Fitting an antibody to a bacterial S4 domain

A tyrosine on one helix of a bacterial S4 domain protein offers its ring to an antibody, with isoleucines beside it and positively charged residues nearby. That protein is the target here, and the binder is an antibody Fv with a heavy chain (HC) and a light chain (LC). All structures and binding effects come from computation, not measurement.

Target sequence: MEKLAVQIETEYITLTNLLKYAGVVMSGGQAHELIEAGFVSLNGQTVLEKRKKIRAGDEVTVKGMAAITVSNEN

Starting Fv: VH: QVQLVQSGAEVKKPGASVKVSCKASGYTFTSHAINWVRQAPGQGLEWMGWIIPYNGGTNYAQKVQGRVTMTADTSTSTAYMDLRSLRSDDTAVYYCARLSLIPDSPVLDVWGQGTTVTVSS VL: DIVMTQTPLSLSVTPGQPASISCKSSQSLLESDGENDLYWYLQKPGQPPQLLIYKASNRASGVPDRFSGSGSGTDFTLKISRVEAEDVGIYYCMQDFTLPYTFGQGTKVEIK

This is the structural model for those sequences.
Amino acid sequence: MEKLAVQIETEYITLTNLLKYAGVVMSGGQAHELIEAGFVSLNGQTVLEKRKKIRAGDEVTVKGMAAITVSNEN
Amino acid sequence: QVQLVQSGAEVKKPGASVKVSCKASGYTFTSHAINWVRQAPGQGLEWMGWIIPYNGGTNYAQKVQGRVTMTADTSTSTAYMDLRSLRSDDTAVYYCARLSLIPDSPVLDVWGQGTTVTVSS
Amino acid sequence: DIVMTQTPLSLSVTPGQPASISCKSSQSLLESDGENDLYWYLQKPGQPPQLLIYKASNRASGVPDRFSGSGSGTDFTLKISRVEAEDVGIYYCMQDFTLPYTFGQGTKVEIK
Repeated sequence: MEKLAVQIETEYITLTNLLKYAGVVMSGGQAHELIEAGFVSLNGQTVLEKRKKIRAGDEVTVKGMAAITVSNEN
Repeated sequence: QVQLVQSGAEVKKPGASVKVSCKASGYTFTSHAINWVRQAPGQGLEWMGWIIPYNGGTNYAQKVQGRVTMTADTSTSTAYMDLRSLRSDDTAVYYCARLSLIPDSPVLDVWGQGTTVTVSS
Repeated sequence: DIVMTQTPLSLSVTPGQPASISCKSSQSLLESDGENDLYWYLQKPGQPPQLLIYKASNRASGVPDRFSGSGSGTDFTLKISRVEAEDVGIYYCMQDFTLPYTFGQGTKVEIK
């Protein structure tokens, strides 16, 4: 499982866009499949909402693929 | 200032290799993928792939798969693109570009100045 | 790979006149959340590309309001309401719907 760090310059990123931006998936459709299958958690809790807002300080885990830590520029 | 500065122009013969560098400054290097995009003379832009500096993860366009290696050195904040078995149709300007969010949409927001690679016999 | 087709490939415009550029994708760029994964970049002479429009219709920061993007699915348009000398260059559409990222062939805009 890979550890990834992502920096955002806005208040949040949607979960689907985070997975695309971090390079975990090749498309929004792939992101949706993983989310719908229950493979994605936010701070240890499963998330099924495709547009879940992810903010600095959050950790998103994709089962068997990646753990993503999100930060901002300050 | 966020900045990407690339190595200088290269002239190569068919069959050789080229390694282009892209030095980043002004931001946390490990937090952004570096993309490589090339532009042949008089032609459009062609995405070649990316490198995720945090873990070295890569994704390559199929057209260059097998001939390209993208790497990142986090100690010097420098990304590299090594293209092997050069052909005349690899003649292009090679750009590195930072992948970032604006606002919550992944975009190529900062580009290097470009590195001209000429492949001629 | 998603093929992006731009028309026209070249456009010569009198200053102050409008310009319109079409971009057509070989498959829909519309995500299930209603966003279109279509971007416009401008490459001014001697410069690397710069972002103009993201998600089909949103202007990037600092981009003048004479630039507007529209369209959905497979058909997209960039409009410049009044072309100025600083707008010369090559305009590219790009998709990030799926890897590999692909660009249109480019539309060269010149002042006559």

Numbering is sequential along each chain. Antibody residues carry HC or LC, and all others belong to the target. At the start, HC Leu99, Leu101 and Pro106 of CDR-H3 gather around that tyrosine, Tyr21, while acidic side chains in CDR-L1 pair with Lys20 and Arg51. Each mutant is built on, and compared with, the best so far: the working design.

What do HC Y54S and HC P103R do together?

Prediction: The mutant is predicted to bind better and becomes the working design. In CDR-H2, serine gives up the tyrosine's contacts with Lys3, Leu4 and Ala5. In CDR-H3, proline grazed Thr10, and arginine grazes Thr10 and Tyr12. These contacts do not explain the gain, and neither substitution can be credited alone.

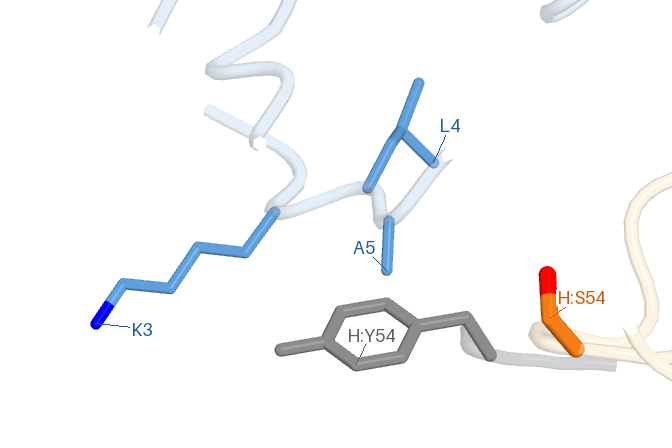
HC Y54S beside Lys3, Leu4 and Ala5, with the old side chain gray, the new one orange and target residues blue. These views use one predicted model apiece and draw its polar contacts as dashes; some don't hold up in repeat predictions, and the text doesn't count them.

How does HC L101P fare?

Prediction: It is a far poorer predicted binder. Leucine rests against Ile8, Ile13 and Tyr21, but with proline the complex cannot be modelled reliably. Proline may restrict the CDR-H3 backbone and cover this hydrophobic patch poorly.

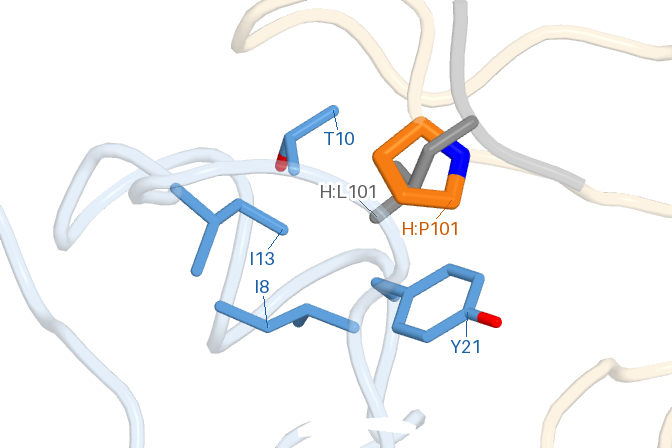
HC L101P near Ile8, Ile13 and Tyr21.

What about LC S32D, in CDR-L1?

Prediction: Predicted binding is about the same, so serine stays. Its hydrogen bonds to the target's His32 and Lys50 give way to a backbone hydrogen bond with Arg51, apparently an even trade.

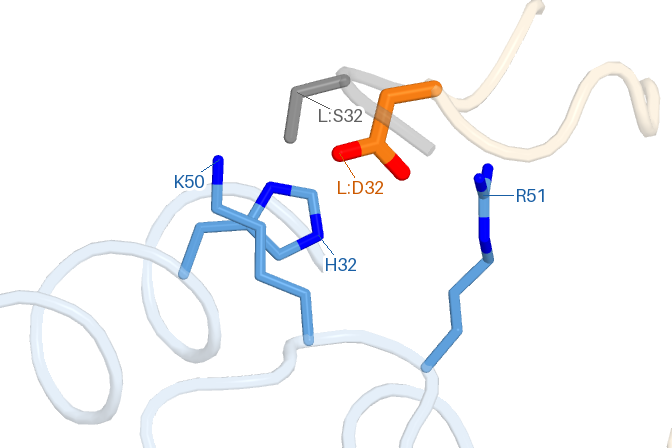
LC S32D with the target's His32, Lys50 and Arg51.

What happens with HC L101H?

Prediction: This mutant is predicted to bind far worse, and its placement on the target is uncertain. A polar, rigid ring probably suits Ile8, Ile13 and Tyr21 much less well than leucine's hydrocarbon chain.

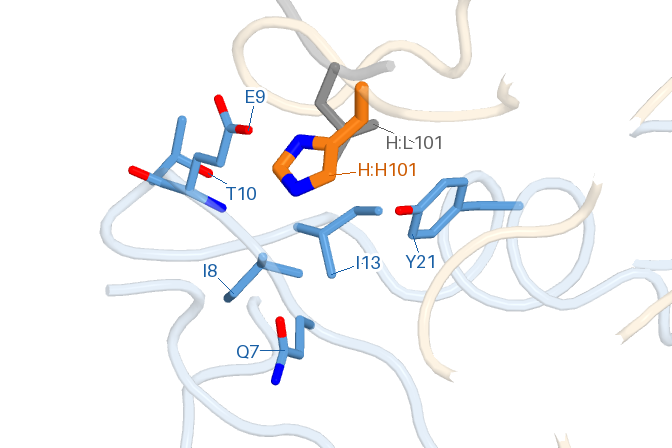
HC L101H beside Ile8, Ile13 and Tyr21.

And HC L101V?

Prediction: The modelled interface improves, and valine is kept. It meets Ile8, Ile13 and Tyr21 just as leucine did. In CDR-H1, HC Thr28 takes over hydrogen bonding to Gln7 from HC Ser31, which now touches Val6. A compact aliphatic side chain may let the neighboring loop settle more comfortably.

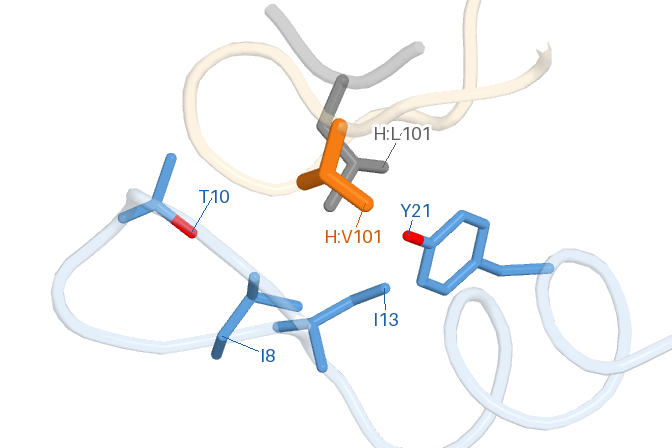
HC L101V with Ile8, Ile13 and Tyr21.

What comes of pairing HC V101L with LC D33G?

Prediction: The pair is predicted to impair binding. Leucine keeps Ile13 and Tyr21 but misses Ile8, and the recent CDR-H1 contacts disappear. Glycine replaces the aspartate's salt bridge to Arg51 with a backbone hydrogen bond. The previous mutant suggests that leucine contributes to the loss, but glycine's share is unknown.

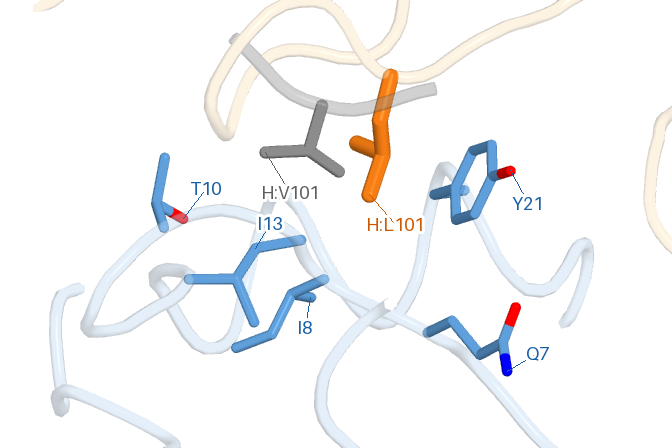
HC V101L near Gln7, Ile8, Ile13 and Tyr21.

What does HC R98L do at the base of CDR-H3?

Prediction: The modelled interface deteriorates. Arginine lightly touches Glu73, whereas leucine has no lasting target contact, and HC His32 loses Glu73 too. A positive charge may be useful near this acidic part of the target.

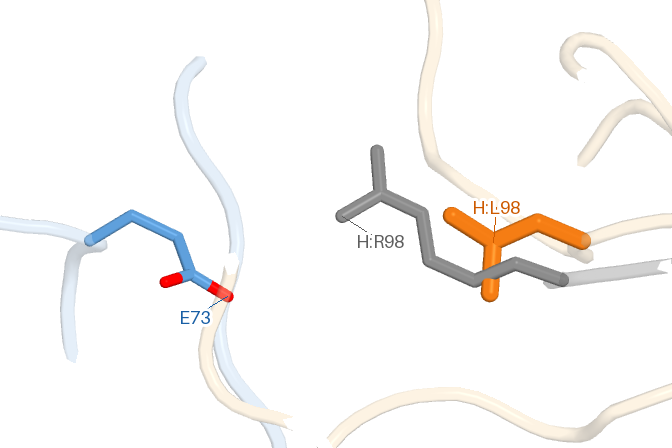
HC R98L and Glu73.

How does the neighboring HC L99T compare?

Prediction: It is predicted to bind much worse. Leucine lies against Tyr21, and with threonine no dependable arrangement of the complex emerges. The shorter, more polar side chain probably fails to cover the ring.

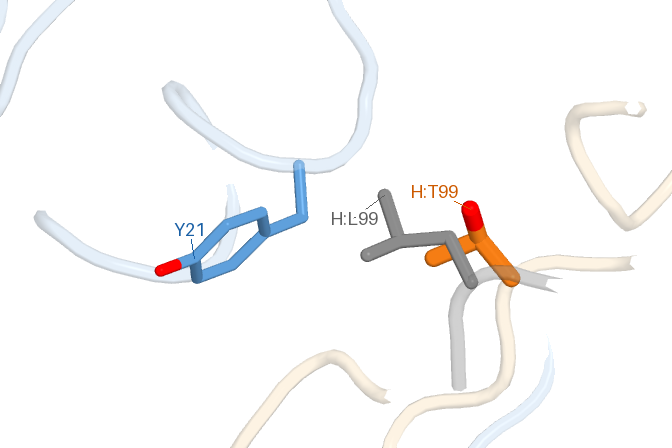
HC L99T beside Tyr21.

What follows from HC D104N, further along CDR-H3?

Prediction: The result is a poorer predicted binder. Aspartate touches Tyr12 and Thr14 and forms a salt bridge with Arg51. Asparagine adds hydrogen bonds to Thr14 and Asn17 but loses that bridge. Since the two side chains are similar in shape, charge is the likely difference, although contacts also shift elsewhere.

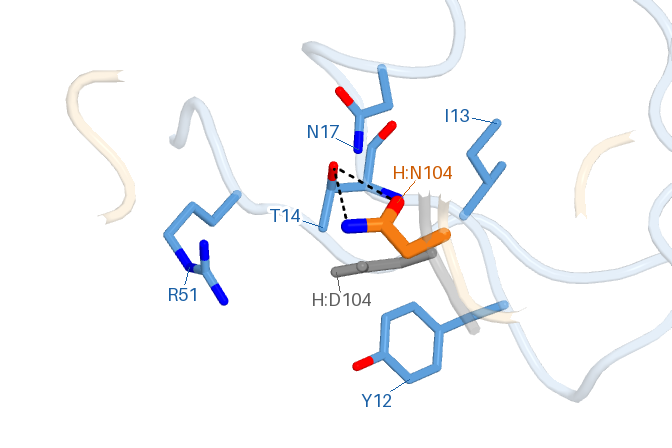
HC D104N among Tyr12, Thr14, Asn17 and Arg51.

What is the effect of HC P106I in the same loop?

Prediction: It is predicted to improve binding and joins the working design. Proline contacts Asn17 and Tyr21, while isoleucine lies against Lys20 and Tyr21. HC Asp104 gains hydrogen bonds to Thr14 and Asn17, though HC Val101 loses Ile8. Isoleucine may suit the ring and the lysine's hydrocarbon stem while freeing the loop to adjust.

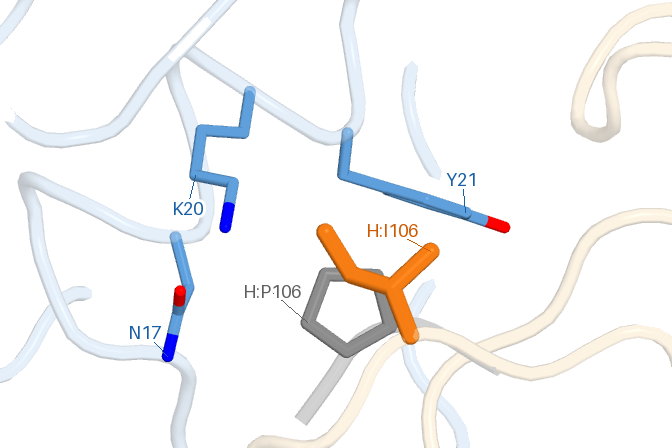
HC P106I with Asn17, Lys20 and Tyr21.

What about LC F97L, in CDR-L3?

Prediction: The modelled interface deteriorates sharply. Both side chains only skim Lys20, Met26, Ser27 and Gly28, so target contacts do not explain the loss. The ring may support the antibody's own loops.

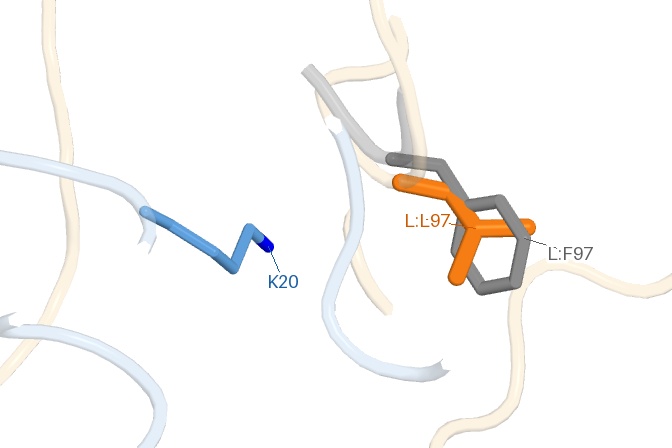
LC F97L near Lys20.

How does LC S32D fare in the present working design?

Prediction: This time it is predicted to bind better, and it is carried forward. Serine now only brushes the target's His32, whereas aspartate rests against it and forms a salt bridge with Lys50. Earlier, the same substitution cost hydrogen bonds and made no bridge. The intervening substitutions at HC 101 and 106 may have shifted how CDR-L1 meets the target.

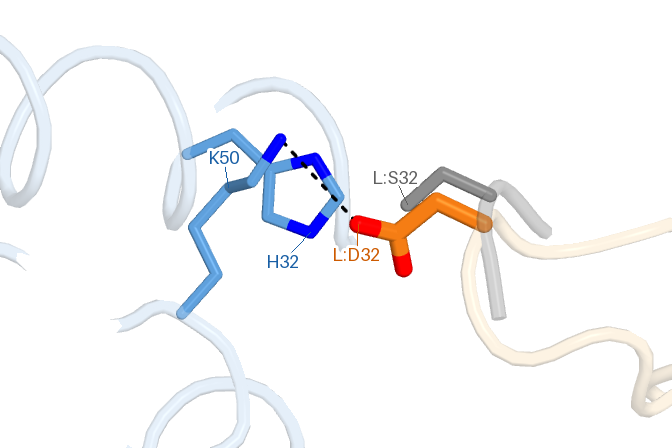
LC S32D beside the target's His32 and Lys50.

What does HC R98K do?

Prediction: Modelled binding is essentially unchanged, and arginine stays. By now it forms a salt bridge with Glu9, which lysine only grazes. Alongside the leucine result, this suggests that positive charge matters more than that particular bridge.

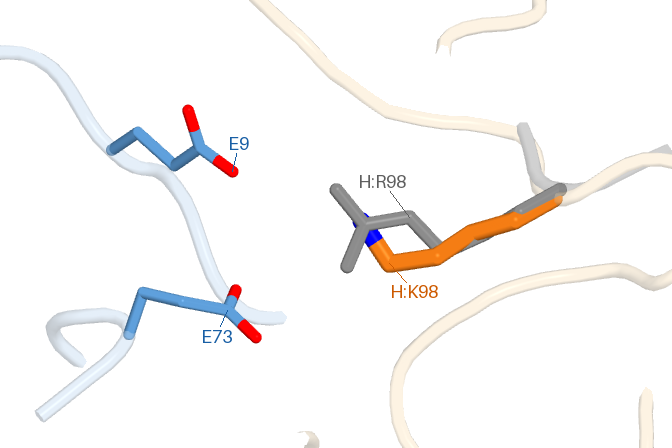
HC R98K with Glu9 and Glu73.

What happens when HC Y27L accompanies HC I106F?

Prediction: The mutant is a much poorer predicted binder, with no trustworthy model of the complex. Beforehand, the CDR-H1 tyrosine hardly reaches Glu73, and the isoleucine sits against Lys20 and Tyr21. Phenylalanine might crowd that spot, or losing tyrosine might unsettle CDR-H1; the effects cannot be separated.

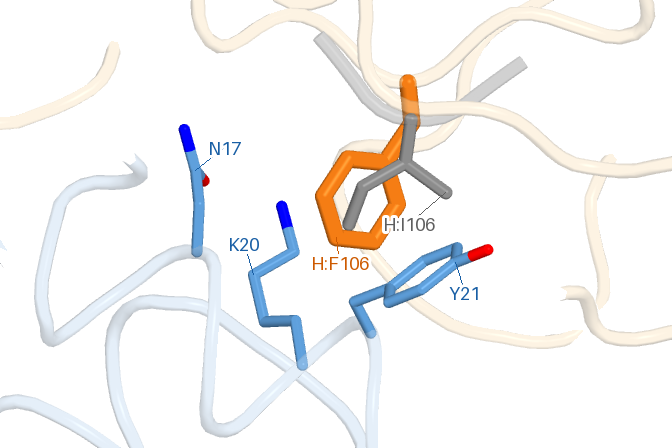
HC I106F near Asn17, Lys20 and Tyr21.

How does HC S31G, in CDR-H1, compare?

Prediction: It is a better predicted binder and becomes the working design. Serine leans on Val6 and Gln7, whereas glycine makes a backbone-to-backbone hydrogen bond with Gln7. HC Thr28 gains hydrogen bonds to Glu73, and HC Ser54 to the Ala5 backbone, though HC Leu99 loses its backbone bond to Tyr21. Removing the side chain probably lets the loop fit more closely along the target's strand.

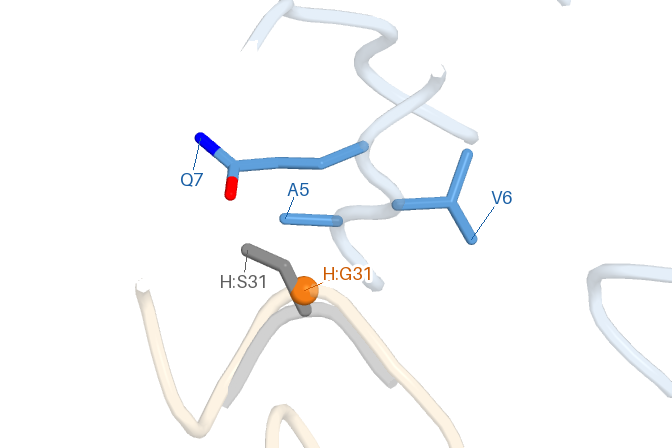
HC S31G alongside Ala5, Val6 and Gln7.

What comes of HC I102N, in CDR-H3?

Prediction: It is predicted to impair binding severely. Either side chain makes only glancing contact with Thr10, which leaves the loss unexplained. Elsewhere, LC Lys55 comes close to the like-charged Lys20. Isoleucine may help hold CDR-H3 in shape.

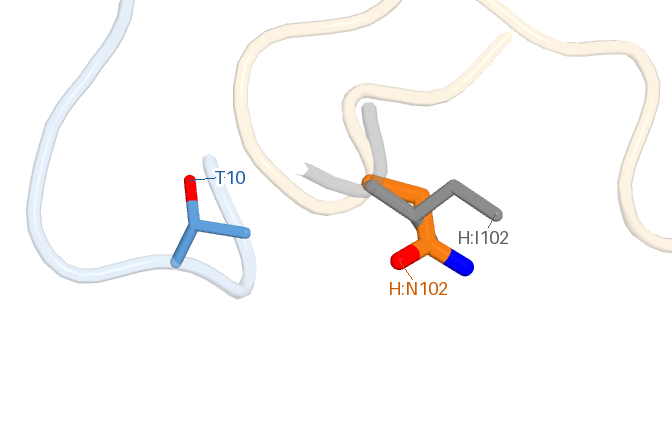
HC I102N next to Thr10.

What about HC I52F, in CDR-H2?

Prediction: Predicted binding holds about level, so isoleucine stays. It just reaches Ala22 and Gly23, while phenylalanine lies against both, as well as Leu4 and Tyr21. The extra contact brings no evident advantage.

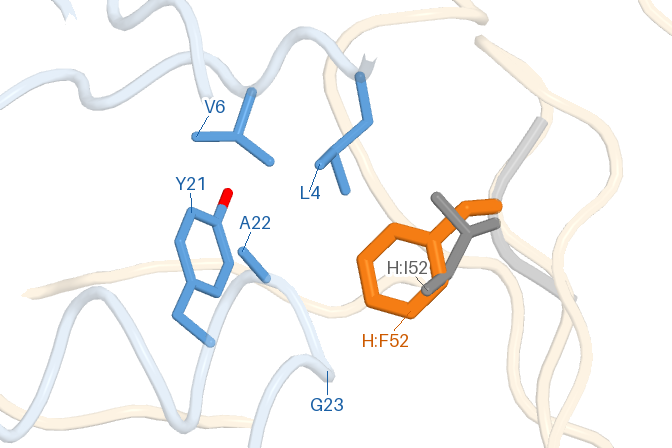
HC I52F with Leu4, Tyr21, Ala22 and Gly23.

The best design overall carries HC S31G, Y54S, L101V, P103R and P106I, plus LC S32D. It is predicted to bind far better than the start, and its interface is modelled with confidence.

Final Fv: VH: QVQLVQSGAEVKKPGASVKVSCKASGYTFTGHAINWVRQAPGQGLEWMGWIIPSNGGTNYAQKVQGRVTMTADTSTSTAYMDLRSLRSDDTAVYYCARLSVIRDSIVLDVWGQGTTVTVSS VL: DIVMTQTPLSLSVTPGQPASISCKSSQSLLEDDGENDLYWYLQKPGQPPQLLIYKASNRASGVPDRFSGSGSGTDFTLKISRVEAEDVGIYYCMQDFTLPYTFGQGTKVEIK

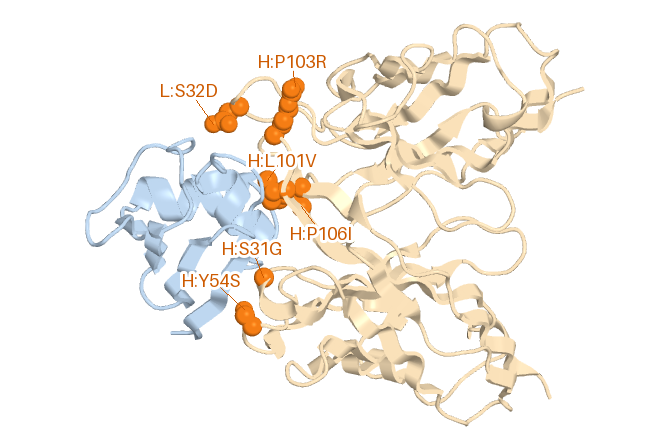
The final complex, with the target pale blue, the antibody pale orange and side chains that differ from the start as orange spheres.

Around Tyr21 and Ile13, the predictions favor aliphatic side chains: leucine at HC 99, valine at HC 101 and isoleucine at HC 106. Facing Lys20, Lys50 and Arg51, they favor acidic ones, with LC Glu31, Asp32, Asp33 and Asp37 supplying salt bridges, although only position 32 of these is varied alone. Aspartate is also preferred at HC 104, beside Thr14 and Asn17. The target's strand suits glycine at HC 31, and its Glu9 and Glu73 suit a positive charge at HC 98.

The predictions argue against proline or histidine at HC 101, threonine at HC 99, and removing the charge at HC 98 or 104. They also favor keeping HC Ile102 and LC Phe97, which scarcely meet the target yet carry a large predicted cost when replaced by asparagine and leucine, respectively.